Fitting a minibinder to Cse2/CasB

This site poses a problem of mixed chemistry. Its helices display small alanines, larger nonpolar groups and aromatic rings alongside charged and polar side chains, and a binder has to accommodate them together. The target is the type I-E CRISPR-associated protein Cse2/CasB from Lactobacillaceae, and the binder has 93 residues.

Target sequence: DISNDPTGRPTYAETAIYAALRCYAIHQQAVEESVYAQSFSKDKTKNPEGVTFFNALAGLRTNDETRVALDRRVQALLASRNLANTFKSITQLTRILKSSNRELKVDYARLAQDLFLFETSFEMANRICLKWGQQYYWQPSKEASNSEDKN

Starting binder: MSKKFKFKFSKFNFNDDSDDDEVLEPIEYILEDAPPELKDLFKKFKKKDPEKYEELRKKFKDFYNPDRDDLEEATDKFFNFIKFLFKVLADDQ

Predicted starting complex, target first:
């Protein structure tokens, strides 16, 4: 019973909730508007109000002065399967996100879901880290317009 | 059973090598070492909508229930709970 061990050992759910809530609290500090929004819209014709955590980090890669350091930190995170180090790195990255974009809304529920799955098995942790990497290195050329002029 | 659960995410249980404290409900455990902003947010939430706060507390505690059968069901319940949690917190902002 990995998810429910009330005999004094935190479950994967408690771990994921705590980590995501801590990041949310850090980000929300001294910000008037909510910093949480879903990264998926049920209405397929509308853009989601929020972004995933690693998509938000991808937006910071446009700053040439900080991109190499950010890449290094994220690459170390994506290579780790140590839960405590992963949580620590995500917490530190949250502070970077907060200082970089005051209007950013992040899907902390998806972050919690990812962290929960990360804990369930080594194979799932690999899949989650791959997904995070895809989100982090995603490029904003998703516009349907002609790529030659603007992308 | 391991005492490490009392401080898994909180290196702040400074009495770990002395006497064990009582087991905390999940929401109390999360808030014990939470930043002041998260504590204040939950306090305001509890005042503003005590019925929804109690619903959250019960749902939060439900994840400690040893009667859950398998990982797939626990995962689905967690996913629904976490969406509820952040929606409620964000709506009360």
């Amino acid at each position: 019973d990995i998810s429910n061990d009330p005999t004094g050992r935190p479950t994967y759910a408690e771990t994921a909730i705590y980590a995501a809530l801590r990041c949310y609290a850090i980000h929300q500090q001294a910000v008037e508007e909510s910093v949480y929004a879903q990264s998926f819209s049920k209405d397929k014709t509308k853009n989601p109000e929020g972004v995933t955590f690693f998509n938000a980090l991808a937006g910071l890669r446009t700053n040439d002065e900080t991109r190499v350091a950010l890449d290094r930190r994220v690459q170390a995170l994506l290579a780790s399967r140590n839960l405590a180090n992963t949580f620590k790195s995500i917490t530190q990255l949250t502070r970077i996100l907060k200082s970089s974009n005051r209007e950013l809304k992040v899907d902390y529920a998806r972050l919690a879901q990812d962290l929960f799955l990360f804990e369930t098995s080594f194979e799932m942790a690999n899949r989650i880290c791959l997904k995070w990497g895809q989100q982090y290195y995603w490029q904003p050329s998703k516009e349907a317009s002609n790529s030659e002029d603007k992308n | 059973m391991s005492k490490k659960f009392k401080f898994k995410f909180s290196k702040f249980n400074f009495n770990d090598d002395s006497d064990d404290d009582e087991v905390l409900e999940p929401i109390e455990y999360i808030l014990e070492d939470a930043p002041p902003e998260l504590k204040d947010l939950f306090k305001k939430f509890k005042k503003k909508d005590p019925e929804k706060y109690e619903e959250l507390r019960k749902k939060f505690k439900d994840f400690y229930n040893p009667d859950r059968d398998d990982l797939e069901e626990a995962t689905d319940k967690f996913f629904n709970f976490i969406k509820f949690l952040f929606k409620v917190l964000a709506d009360d902002q």

All structures and outcomes here are computed predictions, and none comes from a laboratory measurement. Each mutant carries one swap in the binder and is compared with the running best, which at first is the starting design.

1. What would you expect from swapping Ala34 to Gln, in a binder loop where the alanine makes no steady contact with the target? Expect roughly unchanged binding. The glutamine lies against the target's Tyr18 and hydrogen-bonds to its backbone, but the binder shifts and its Leu71 leaves the target's Thr120. Gain and loss may cancel, and the swap is not kept.

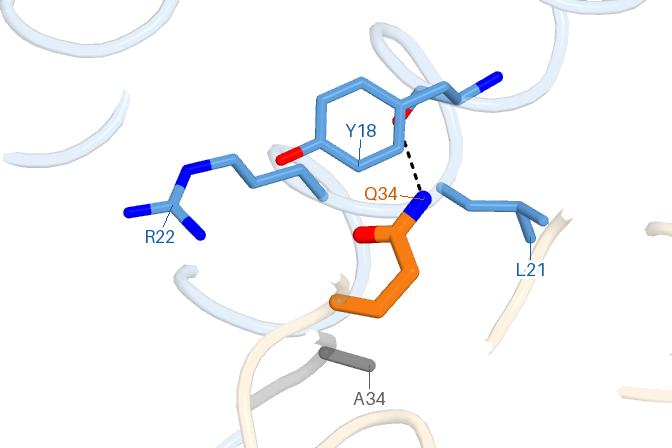
Ala34 to Gln near the target's Tyr18, Leu21 and Arg22, with the old side chain gray, the new one orange and target residues blue. The close-ups each come from a single predicted structure, whose polar contacts are dashed; a bond that most other predictions lack is treated as absent in the text.

2. Phe79, on the binder's fourth helix, rests against the target's Gln113 and Leu117. Does Phe79 to Leu make a better, worse or equivalent binder? A far worse one, by prediction. No reliable bound arrangement emerges, so there are no new contacts to interpret. Leucine is also nonpolar, which suggests that the ring's size or flat shape matters here. Phe79 stays.

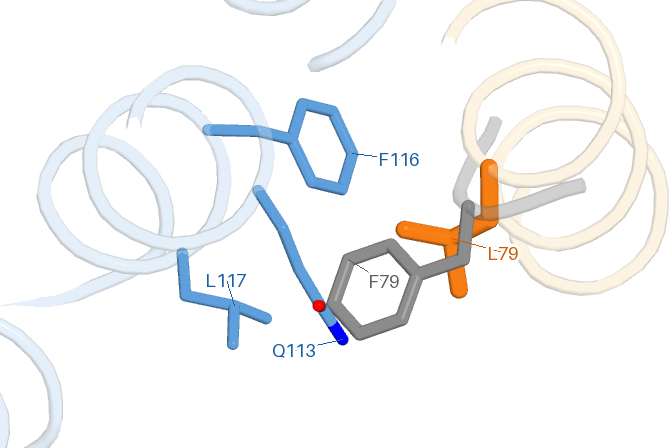
Phe79 to Leu, with the target's Gln113, Phe116 and Leu117.

3. Phe5, in a loop near the binder's N terminus, touches the target's Gly8. Would the Phe5 to Asp mutant lose its grip? No, its predicted grip stays about the same. The aspartate finds no lasting partner and the binder repositions, so the ring's contact with glycine probably contributes little. The running best is unchanged.

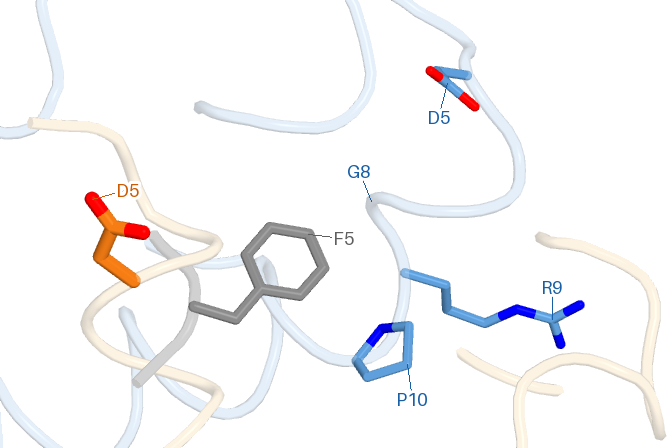
Phe5 to Asp, with the target's Asp5, Gly8, Arg9 and Pro10.

4. Consider Tyr64 to Leu, on the binder's third helix, where the tyrosine leans on the target's Glu14. Does it raise, lower or preserve binding? It roughly preserves modelled binding. The binder moves, and the leucine only grazes the target's Pro10 and Glu14. The aromatic ring seems dispensable in this setting, but the swap offers no advantage and is set aside.

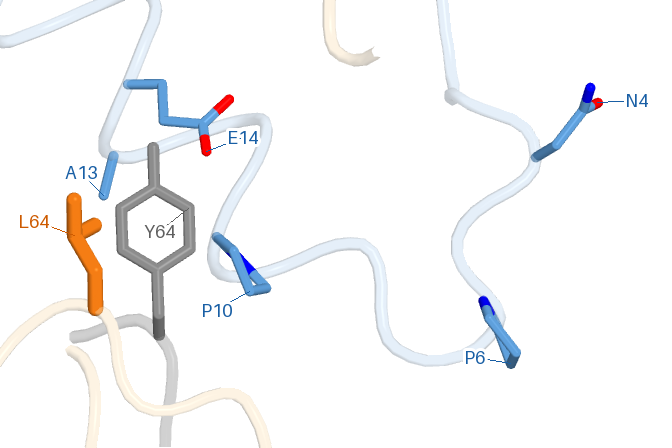
Tyr64 to Leu, with target residues including Pro10, Ala13 and Glu14.

5. Phe86, on the fourth helix, sits among the target's Ala20, Leu21, Tyr24, Tyr36, Tyr108 and Ala109. What does Phe86 to Leu do to affinity? It lowers predicted affinity. Leucine keeps these neighbors except Ala20, and the binder shifts, gaining some contacts while its Phe60, Phe79 and Ile82 each lose one. The smaller side chain probably fills this tyrosine-lined pocket less well, and the swap is dropped.

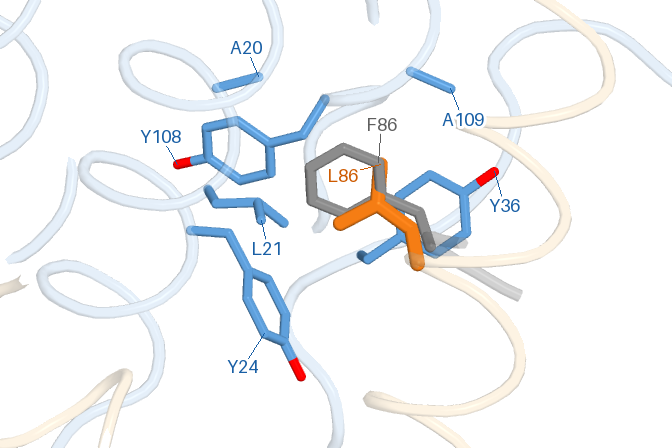
Phe86 to Leu among the target's Ala20, Leu21, Tyr24, Tyr36, Tyr108 and Ala109.

6. Leu38, on the binder's second helix, contacts the target's Leu21 and Ala25. What would you expect from Leu38 to Ile? Expect stronger binding, probably. As the binder resettles, the isoleucine keeps the target's Leu21 and trades Ala25 for Tyr18 and Arg22, while the binder's Phe60 leaves the target's Ile17. Branching nearer the backbone may suit the surface formed by these larger side chains. This mutant becomes the running best.

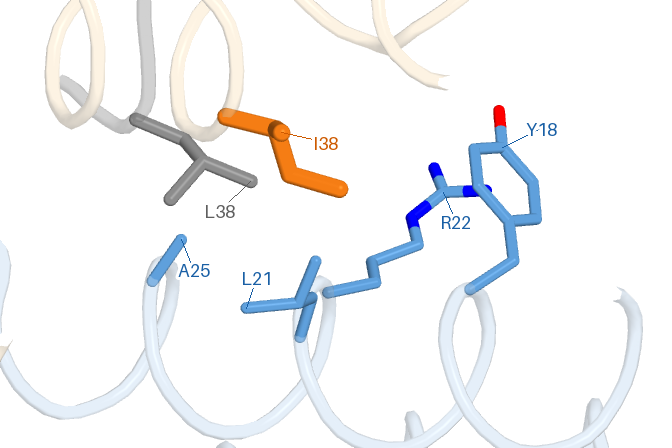
Leu38 to Ile, with the target's Tyr18, Leu21, Arg22 and Ala25.

7. The binder's Tyr64 still lies against the target's Glu14. Is the Tyr64 to Arg mutant better, worse or equivalent? It is predicted to be worse. Despite the opposite charges, the arginine only brushes Glu14 and forms no salt bridge, and the binder's Phe79 loses a backbone hydrogen bond to the target's Gln113. Since neutral leucine is tolerated, the added charge may be the trouble, perhaps because the target's Arg9 is nearby. Tyr64 stays.

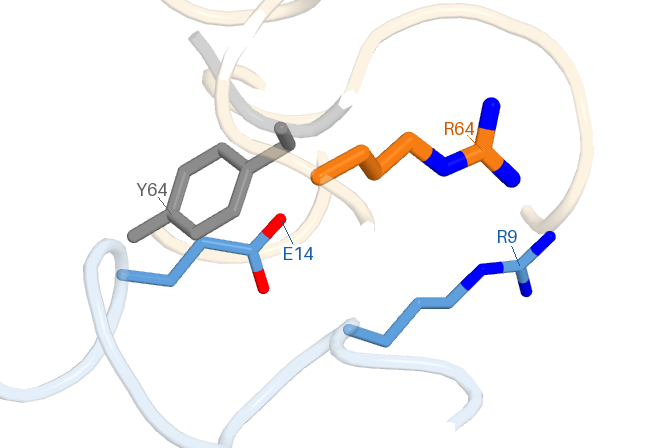
Tyr64 to Arg near the target's Arg9 and Glu14, with the old binder overlaid on the new pose.

8. Phe78, on the fourth helix, nestles among the target's Ala13, Ala16, Ile17, Ala112 and Phe116. Would Phe78 to Met loosen the binder's hold? Yes, the computed hold loosens greatly. Methionine retains only Ala13 and Phe116, although the binder's Ile82 now reaches the target's Ile17. A slim, flexible chain apparently cannot fill the room that these alanines leave for a ring. The swap is discarded.

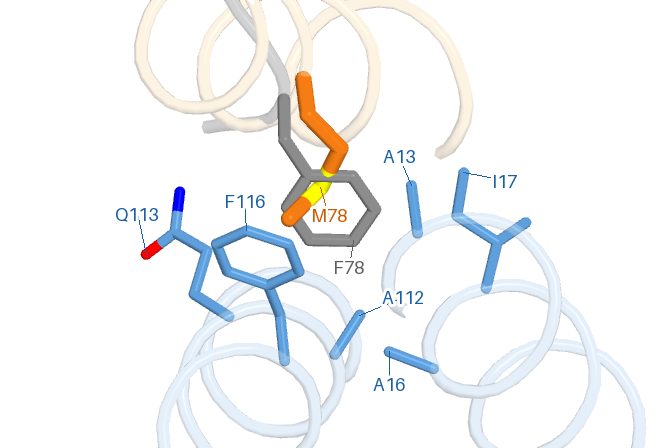
Phe78 to Met, with the target's Ala13, Ala16, Ile17, Ala112 and Phe116.

9. Consider Phe78 to Tyr, which adds a hydroxyl to the ring in that same nonpolar pocket. Does binding rise, fall or hold? Predicted binding falls sharply. Tyrosine keeps most of the contacts and hydrogen-bonds to the backbone of the target's Ala112, but it loses the target's Ala16, and the backbone hydrogen bond from the binder's Phe79 to the target's Gln113 disappears. The new bond probably does not repay the cost of crowding in a hydroxyl and stripping it of water. Phe78 remains.

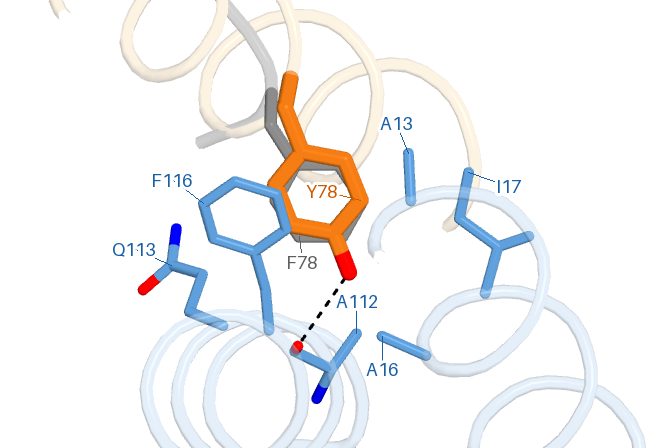
Phe78 to Tyr, with the target's Ala13, Ala16, Ile17, Ala112 and Phe116.

10. The binder's Phe86 occupies the pocket bounded by the target's Ala20, Leu21, Ala109 and three tyrosines. What does Phe86 to Tyr do to affinity? It greatly lowers modelled affinity. Every pocket contact survives, the tyrosine hydrogen-bonds to the backbone of the target's Ala20 and Leu21, and the binder's Ile30 and Ala34 gain contacts. The contacts alone do not explain the drop, though a buried hydroxyl may again be costly. With leucine also falling short, Phe86 is retained.

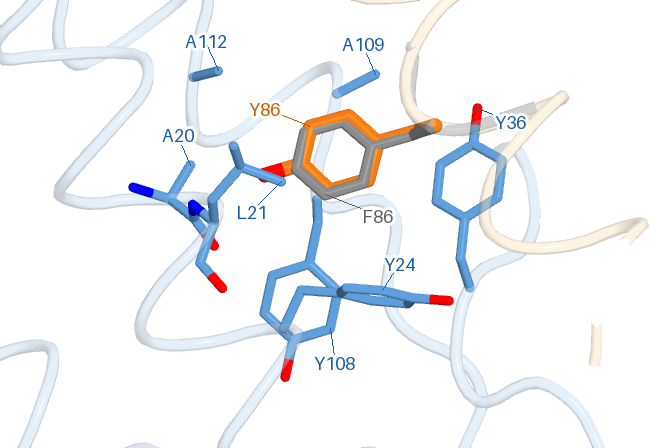
Phe86 to Tyr, with the target's Ala20, Leu21, Tyr24, Tyr36, Tyr108 and Ala109.

11. Gln93, the binder's last residue, touches the target's Gln28 and Ser34. What would you expect from Gln93 to Ser? Expect little change in binding. The shorter serine reaches only Ser34, suggesting that the Gln28 contact at this edge counts for little. The swap is not carried forward.

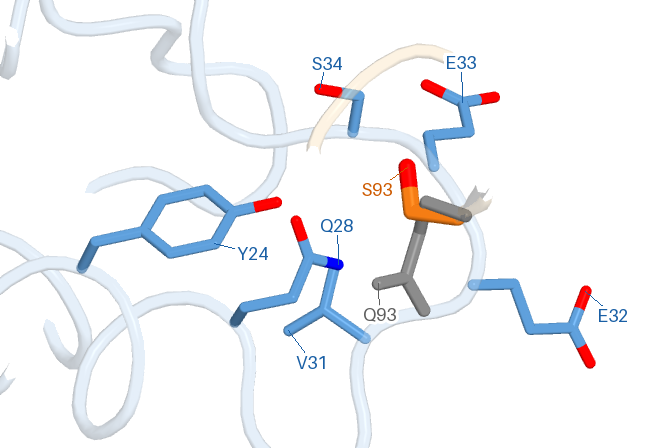
Gln93 to Ser, with target residues including Gln28 and Ser34.

12. In the running best, Glu37 on the second helix rests on the target's Ala25. Does Glu37 to Arg give a better, worse or equivalent binder? A much worse binder is predicted. The arginine still meets Ala25, but the binder shifts, and its Ile38, Leu41 and Gln93 lose the target's Arg22, Tyr24 and Ser34, respectively. A new contact between the binder's Tyr64 and the target's Pro10 does not compensate. Repulsion from Arg22 is a plausible cause, and Glu37 stays.

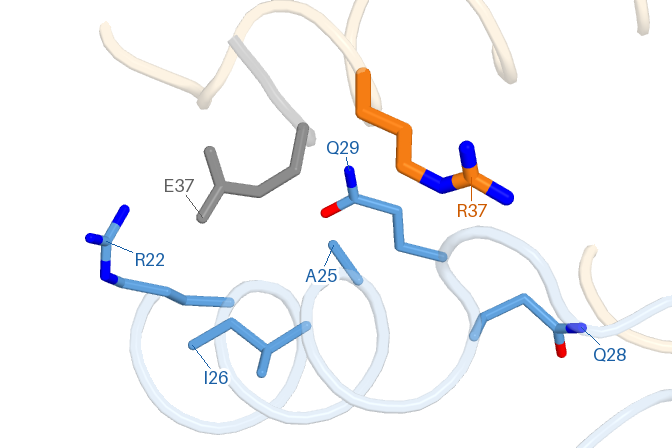
Glu37 to Arg, with target residues including Arg22, Ala25 and Gln29.

13. Leu41, one turn along the same helix, lies against the target's Tyr24. Would Leu41 to Ser cost the binder some grip? Yes, its predicted grip weakens. Serine makes no steady contact and the binder slides: its Ile38 gains the target's Tyr24 and Ala25 but loses Arg22, and its Phe42 leaves the target's Leu21. A small polar group is probably poor cover for the tyrosine ring, and the swap is dropped.

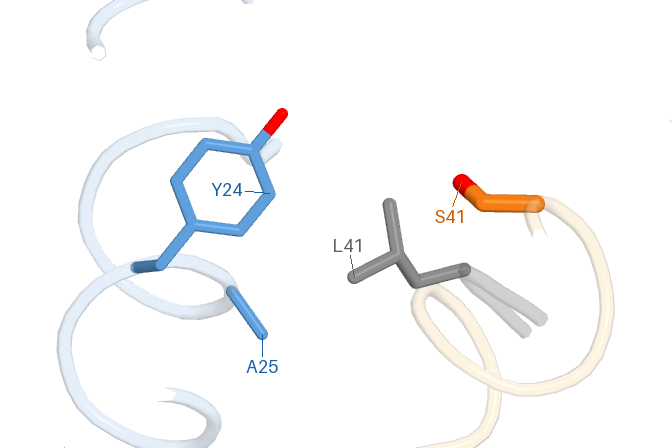
Leu41 to Ser, with the target's Tyr24 and Ala25.

14. Consider Ile30 to Phe, on the binder's first helix, where the isoleucine only skims the target's Tyr18 and Leu21. Does it raise, lower or preserve binding? It raises computed binding. The phenylalanine settles against the target's Ile17, Tyr18 and Leu21 and gains a backbone hydrogen bond to Tyr18. The binder's Ala34 and Glu37 now touch the target's Tyr18 and Arg22, and its Tyr64 hydrogen-bonds to the target's Glu14, though its Leu89 leaves the target's Tyr24. The larger ring seems to fill a gap over this nonpolar patch. This mutant, which also carries Ile38, becomes the running best.

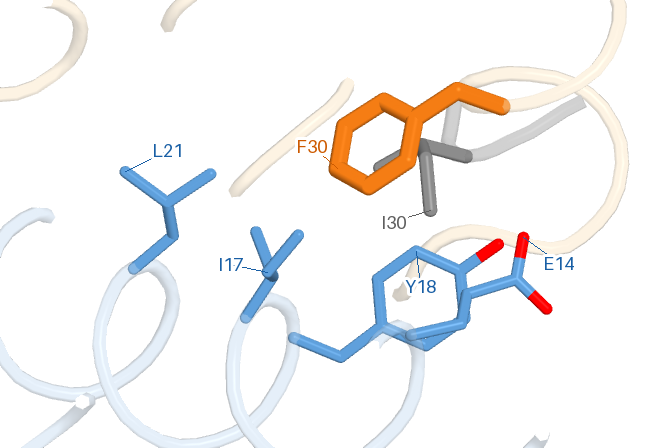
Ile30 to Phe, with the target's Glu14, Ile17, Tyr18 and Leu21.

15. Lys77, on the fourth helix, has no steady partner on the target. What does Lys77 to Ala do to affinity? Predicted affinity stays about level. Alanine makes no steady contact either, and the only loss is between the binder's Pro35 and the target's Arg22. The position probably lies outside the interface, and the running best stands.

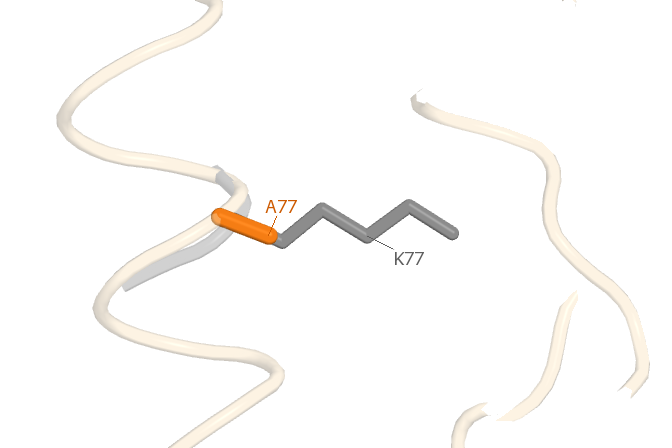
Lys77 to Ala, with no target residue close enough to be drawn.

16. With Phe30 and Ile38 in place, the binder's loop residue Ala34 touches the target's Tyr18. What would you expect from Ala34 to Gln now? Expect much weaker binding. Glutamine still contacts Tyr18, but the binder shifts, its Phe30 loses both packing and hydrogen bonding to Tyr18, and its Pro35 leaves the target's Arg22. The swap that is neutral in the starting design probably finds too little room now that the binder fits closely around Tyr18. Ala34 stays.

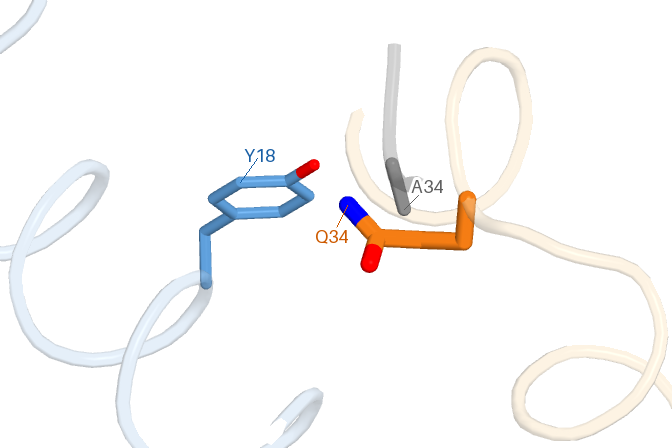
Ala34 to Gln beside the target's Tyr18.

The best design overall carries Leu38 to Ile and Ile30 to Phe. It is predicted to bind far better than the starting design, and its interface is modelled with confidence.

Final binder: MSKKFKFKFSKFNFNDDSDDDEVLEPIEYFLEDAPPEIKDLFKKFKKKDPEKYEELRKKFKDFYNPDRDDLEEATDKFFNFIKFLFKVLADDQ

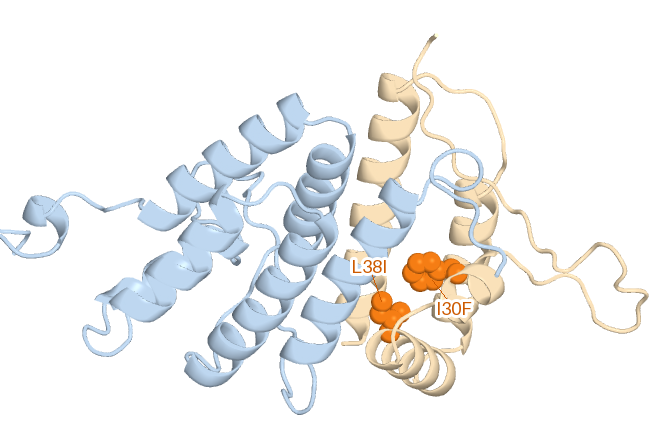
The whole final complex, with the target pale blue, the binder pale orange and the side chains changed by Ile30 to Phe and Leu38 to Ile as orange spheres.

For this target, the predictions favor a nonpolar core anchored by phenylalanines on the binder's fourth helix. Phe78 sits between the target's Ala13, Ile17, Ala112 and Phe116, Phe79 covers its Gln113 and Leu117, and Phe86 fills the pocket lined by its Tyr24, Tyr36 and Tyr108. Slimmer side chains fare worse at all three positions, as does tyrosine at 78 and 86, even with new hydrogen bonds.

Along the target helix running from Ile17 to Tyr24, the predictions favor a binder with an aromatic ring at 30, isoleucine at 38 and a nonpolar side chain such as leucine at 41. Once that surface is closely fitted, they favor keeping 34 small. They also favor glutamate at binder position 37, which forms a salt bridge with the target's Arg22 in the final model, and they disfavor arginine at 37 or 64. Binder positions 5, 77 and 93 appear to tolerate the swaps tried there.